# Fitting a nanobody to a mixed helix and loop surface

How do you grip a surface that is partly greasy, partly charged and partly bare backbone? This site on an AgmX/PglI C-terminal domain-containing protein from Xanthomonadaceae combines nonpolar helix faces, a protruding lysine and an extended stretch with acidic side chains and available backbone groups. Every structure and outcome here is computed, and none is measured.

Target: MTAFILLALQLATAPVSFEQAKVLADSYEASLSPSAKLALVKTQGGALGAAFEKCGSLAESPIKPFTVVAHVSEIGATDQTWLSGNSSLAQCVQRKLSTATFPANGGRSFYTSYEFTFEP

Starting nanobody: EVQLQASGGGFVQPGGSLRLSCAASGSISSKYFVGWFRQAPGKEREFVSAISGGGLGVSYYADSVKGRFTISRDNSKNTVYLQMNSLRAEDTATYYCAPDGPDIPDDDPDYWGQGTQVTVSS

Folding the sequences together gives this model.
Amino acid sequence: MTAFILLALQLATAPVSFEQAKVLADSYEASLSPSAKLALVKTQGGALGAAFEKCGSLAESPIKPFTVVAHVSEIGATDQTWLSGNSSLAQCVQRKLSTATFPANGGRSFYTSYEFTFEP
Amino acid sequence: EVQLQASGGGFVQPGGSLRLSCAASGSISSKYFVGWFRQAPGKEREFVSAISGGGLGVSYYADSVKGRFTISRDNSKNTVYLQMNSLRAEDTATYYCAPDGPDIPDDDPDYWGQGTQVTVSS
């Protein structure tokens, strides 16, 4: 009775890859008005400051660029992240960013990304 | 607390370069990013780039400036720089530097200051 329904729901929610999530984040961010982009950056800036305060000691030279993609729920909570990179710094930053909260987006979930470069 | 003052704007032709400076009056906490923002007449203010206040030098950029702009920091001068290369007409704006974080006011002239004008025109 319920086995086919549960299996279909699980297949319909199949995991999103980093590449798919990044495309969704780029599309969402491209759709934003300038004021909405500024609000997004304000929230990201706070989360980044907190993350690098905790994770910065894990940096090893040369520091490689990395990207974190986040899915933000309908209530503004980060509920999934993806990482492109494998350094201890990148993994620590991913974990800290997984606790970031955003203003509710009118009850809609969304994807967003954090792309990092480092001074030589 | 920390006061930030932007300077270095000017006139330049498309494809040209400018370097903006953001001088700080005091130490910037490692908890902050220092951000560059810009506003063209009749448009809303937008984010350009930010760099960490700490020694790690982590930076990030708006998509519209990636590959053309480079943010950097000189701790000995307590100054953040924005190197702007391959300038385009759409980069014409007043540029401001300010702490980047959730408490950035939208329209407070005392917070944003006068900024520095960049004009890219043929």

Numbering runs sequentially along each chain, without an antibody scheme. The binder's CDR2 lies along target T117 to E119, its framework covers target L38 and V41, and its CDR3 sits by target K42. Each round alters the baseline, meaning the best design so far.

## Round 1: S59G

S59G is predicted to impair binding, so the starting design stays. In CDR2, serine hydrogen-bonds to target T117 through both backbone and side chain. Glycine removes the hydroxyl and adds flexibility, which may loosen the backbone pairing. The variant cannot be placed reliably, so the cause is uncertain.

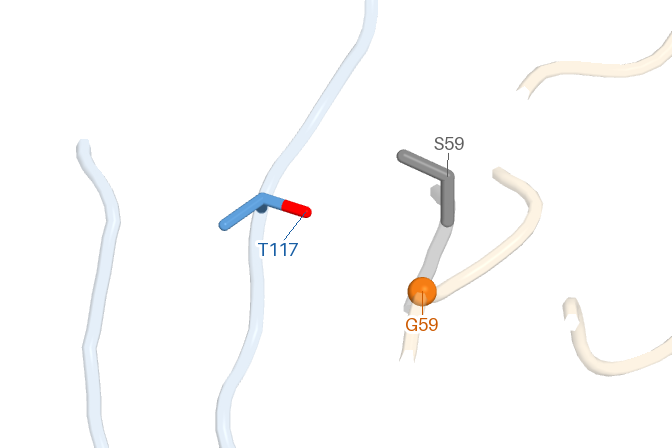
S59G beside target T117, with the old side chain gray, the new one orange and target residues blue. The close-ups each come from a single predicted structure, whose polar contacts are dashed; the description keeps to bonds found in a majority of the models.

## Round 2: P102D

P102D comes out behind in the prediction and is dropped. This CDR3 proline only grazes target K42 and G46. Aspartate might seem a natural partner for the lysine, but no dependable binding arrangement emerges. Perhaps the loop needs proline's stiffness, or tolerates no more acid.

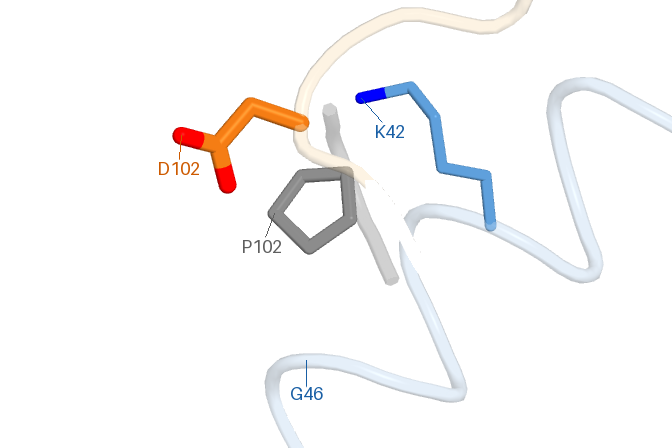
P102D near target K42 and G46.

## Round 3: V58K

With V58K, the nanobody is predicted to bind more weakly, and valine stays. This CDR2 residue nestles among target F52, F116 and F118. The lysine variant's placement is uncertain, but burying a charge among aromatic rings would probably be costly.

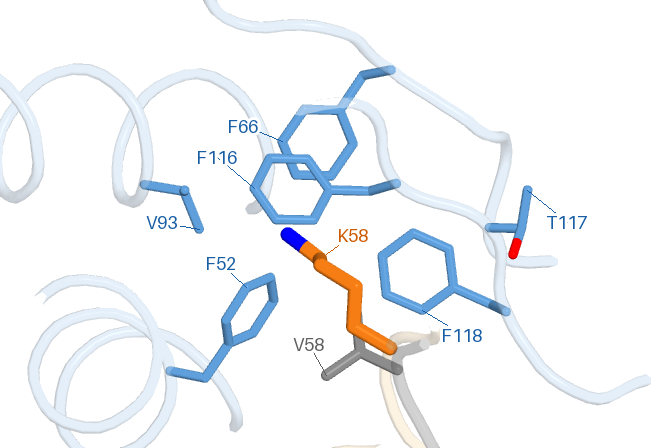
V58K, laid onto the earlier design's pose, with target F52, F66, V93 and F116 to F118.

## Round 4: S59I+D100L

S59I+D100L is predicted to improve binding and becomes the baseline. I59 gives up serine's side-chain hydrogen bonds but keeps the backbone bond to target T117 and leans against E119. In CDR3, D100 hardly reaches target V41, K42 and G45, whereas L100 settles against them.

Isoleucine favors an extended backbone, and leucine suits a surface made of valine, glycine and lysine's hydrocarbon stem. Either could explain the gain, since they arrive together. Elsewhere, binder R45 meets target L38, binder Y60 trades contact with L48 for a hydrogen bond to Q44, and binder L56 trades F118 for G56.

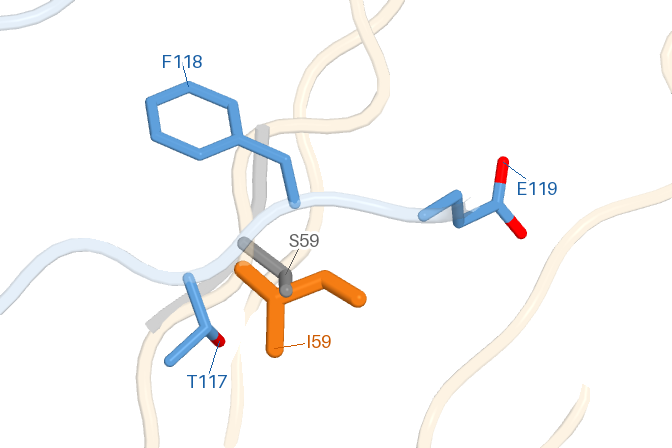
S59I alongside target T117, F118 and E119.

## Round 5: F33Q

The prediction puts F33Q behind the baseline, so it is discarded. In CDR1, phenylalanine rests on target L48, while glutamine touches G45 instead. A polar amide is probably a poorer cover for this nonpolar helix face. Binder L56 and Y60 regain target F118 and L48, but binder E44 and R45 lose packing against S35 and L38.

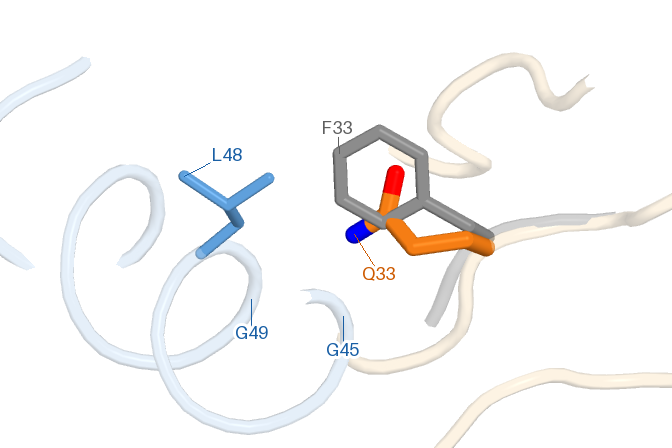
F33Q facing target G45, L48 and G49.

## Round 6: F33R+L56F

F33R+L56F is predicted to bind much more weakly, and neither substitution is kept. In the baseline, F33 covers target L48, and CDR2's L56 lies against target F52, G56 and A59. The variant has no trustworthy pose. Arginine brings charge to a greasy patch and phenylalanine may be too bulky, but their effects cannot be separated.

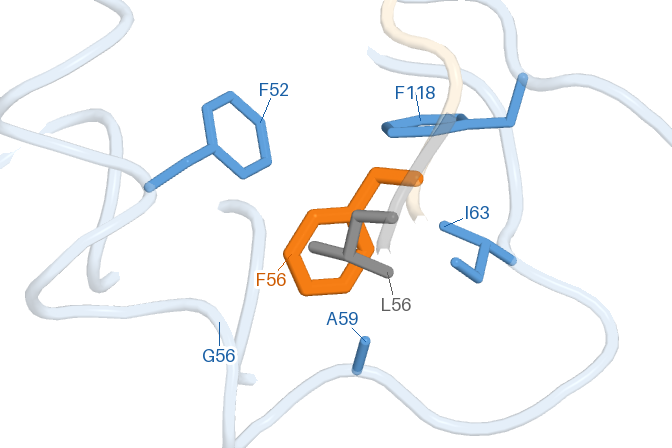
L56F with target F52, G56, A59, I63 and F118.

## Round 7: L56N

L56N is predicted to impair binding, leaving the baseline unchanged. Asparagine still touches target F52 but loses leucine's contacts with G56 and A59, and binder Y60 loses its hydrogen bond to target Q44. The two side chains have similar shapes, which suggests that nonpolar character matters here.

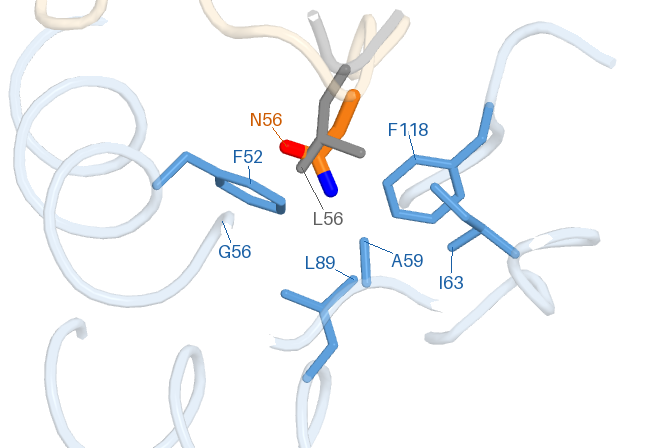
L56N with target F52, G56, A59, I63, L89 and F118.

## Round 8: G57L+L100E

G57L+L100E comes out far behind in the prediction and is set aside. Binder G57 makes a backbone hydrogen bond with target E119, while L100 covers target V41, K42 and G45. No credible pose is found for the variant. Leucine could strain a CDR2 conformation that glycine allows, and glutamate returns charge to a largely nonpolar contact. Either or both may be responsible.

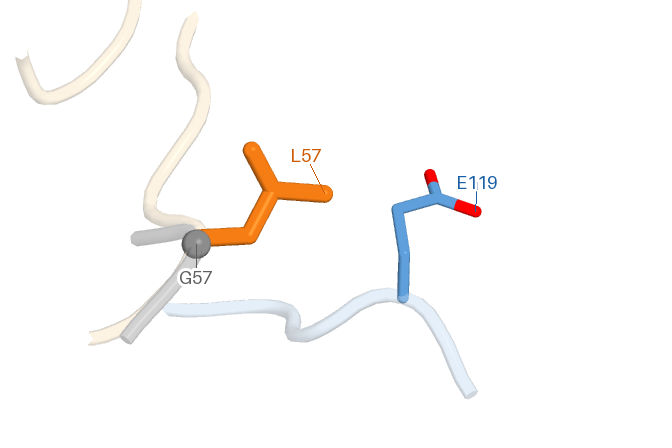
G57L next to target E119.

## Round 9: F33I+I104W

Weaker binding is predicted for F33I+I104W, so both are dropped. I33 keeps phenylalanine's contact with target L48 and adds G45. In CDR3, I104 only brushes target K42, whereas W104 makes a backbone hydrogen bond to it. Those local changes do not explain the setback. It may reflect a shift across the interface, since binder E44 loses its hydrogen bond to target S35 and R45 leaves L38.

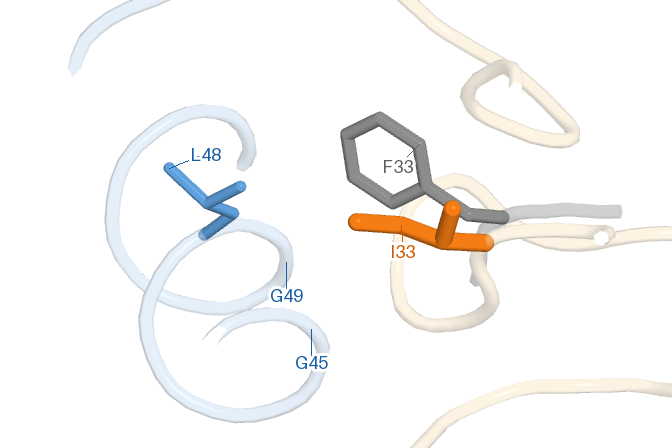
F33I facing target G45, L48 and G49.

## Round 10: L56M

L56M comes out about level in the prediction, and leucine is retained. Methionine preserves the contacts with target F52, G56 and A59 and extends to I63 and F118. A flexible nonpolar chain seems acceptable here, though the extra reach brings no clear benefit, possibly because ordering that chain has a cost.

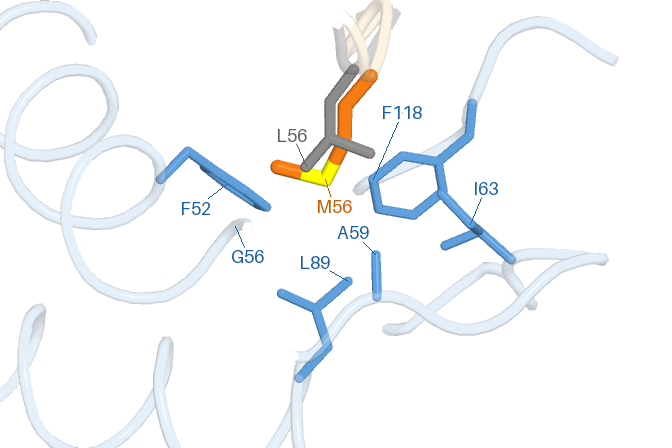
L56M with target F52, G56, A59, I63, L89 and F118.

## Round 11: I59D+I104E

I59D+I104E is predicted to impair binding severely and is not carried forward. Baseline I59 pairs with the backbone of target T117 and rests against E119, while I104 skims target K42. The variant's position cannot be established with confidence. Aspartate could repel target E119 and disfavor the extended backbone, while glutamate adds charge to an already acidic CDR3. Neither effect is isolated.

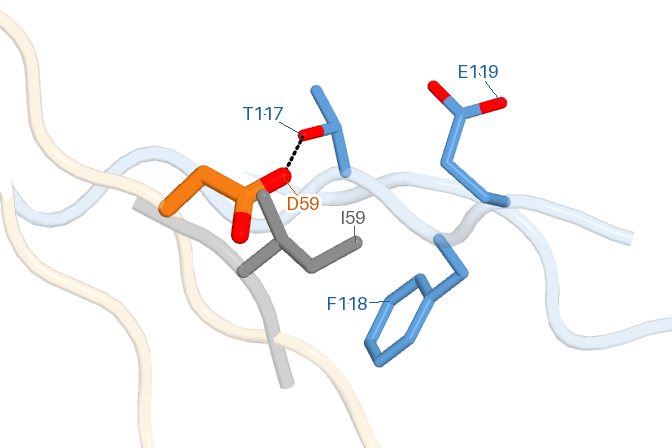
I59D alongside target T117, F118 and E119.

## Round 12: L56D+I104F

L56D+I104F is predicted to bind more weakly, so the baseline holds. Like asparagine, D56 keeps target F52 but loses G56 and A59, and binder Y60 again loses its bond to Q44. F104 replaces isoleucine's marginal contact with a backbone hydrogen bond to target K42. The resemblance to round 7 makes aspartate a plausible cause, although phenylalanine may contribute.

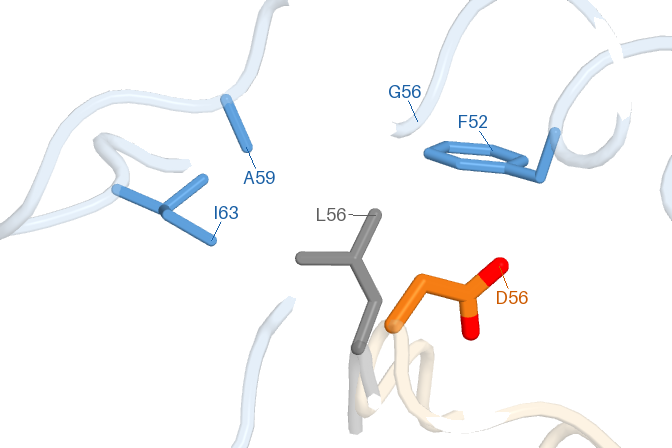
L56D with target F52, G56, A59 and I63.

## Round 13: G101T

G101T comes out ahead in the prediction and joins the baseline. This CDR3 glycine lightly touches target K42, G45 and G46, and threonine only grazes K42, so contacts do not account for the gain. A compact, branched side chain may steady the loop beside L100.

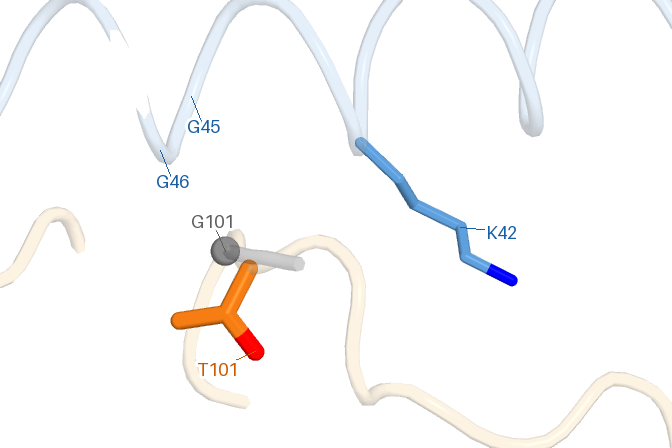
G101T near target K42, G45 and G46.

## Round 14: P105A

P105A is predicted to bind more tightly and is adopted. Neither proline nor alanine makes lasting contact with the target from this CDR3 position. Elsewhere, binder F33 gains contact with target G45, L56 with A59, and Y60 with V41. The effect is presumably indirect, with the freer backbone perhaps letting the nanobody seat better.

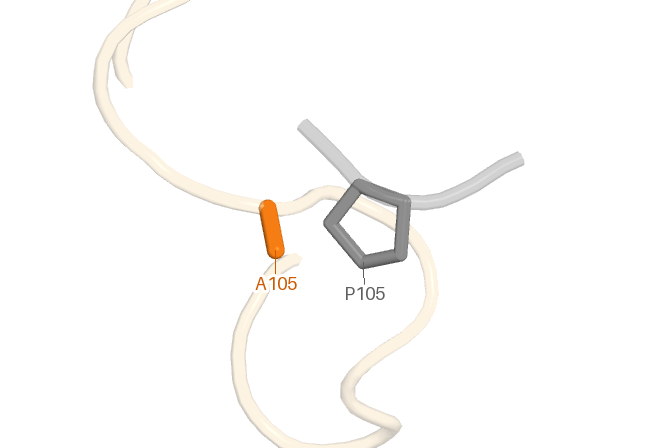
P105A, with the old binder laid onto the new pose and no target residue close enough to draw.

## Round 15: T101H

T101H falls far behind in the prediction, and threonine stays. Threonine lightly touches target K42 and G46, while histidine only brushes K42. Binder R45 loses target L38, although binder W112 picks it up, P102 meets G46 and R73 gains a backbone hydrogen bond to E119. These shifts do not explain so large a drop. Possibly the loop has room for threonine but not for a ring.

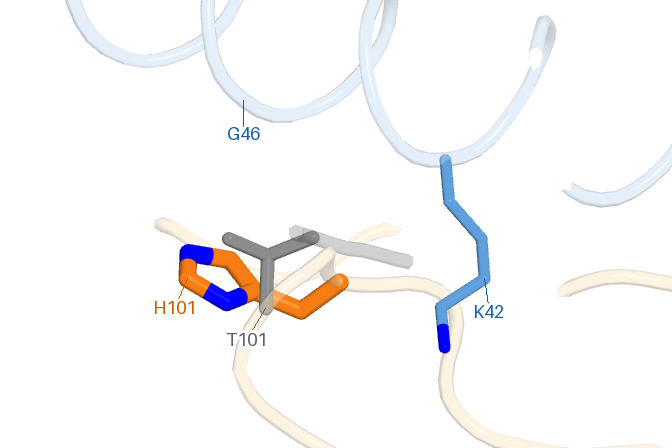
T101H near target K42 and G46.

## The resulting design

The overall best design carries S59I+D100L+G101T+P105A. It is predicted to bind much more tightly than the start, with a confidently modelled interface.

Final nanobody: EVQLQASGGGFVQPGGSLRLSCAASGSISSKYFVGWFRQAPGKEREFVSAISGGGLGVIYYADSVKGRFTISRDNSKNTVYLQMNSLRAEDTATYYCAPLTPDIADDDPDYWGQGTQVTVSS

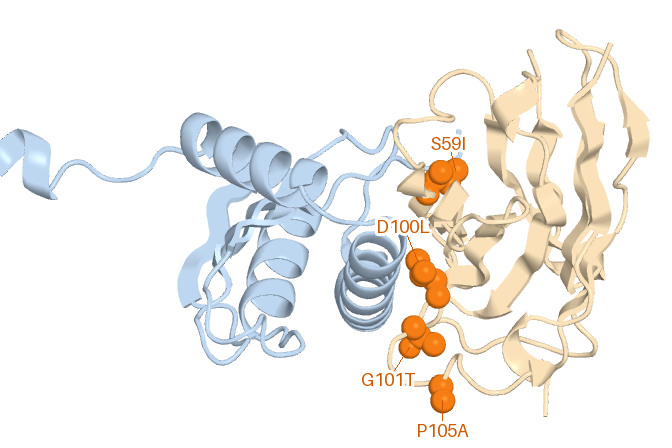
The final complex, with the target pale blue, the binder pale orange and side chains that differ from the start as orange spheres.

## What this target wants from a binder

The predictions favor nonpolar cover for the target's helices and aromatic cluster. That means binder F33 over target L48, leucine or methionine at 56 against F52, and V58 among F52, F116 and F118. They also favor keeping the backbone pairing of binder G57 and I59 with target E119 and T117. I59 and L100, the latter against target V41, K42 and G45, are supported as a pair.

In CDR3, the favored choices are compact threonine at 101, proline at 102 and alanine at 105, probably for loop shape. The model also relies on positions never varied: binder F37, R45, F47 and Y60 cover target L38 and V41, while binder K66, R73 and D106 form salt bridges with target E115, E119 and K42, respectively.

The predictions argue against polar or charged side chains at binder positions 33, 56 and 58, glycine at 59 and histidine at 101. Every variant that adds an acid to CDR3 also falls behind despite the nearby target lysine, though only P102D tests that alone.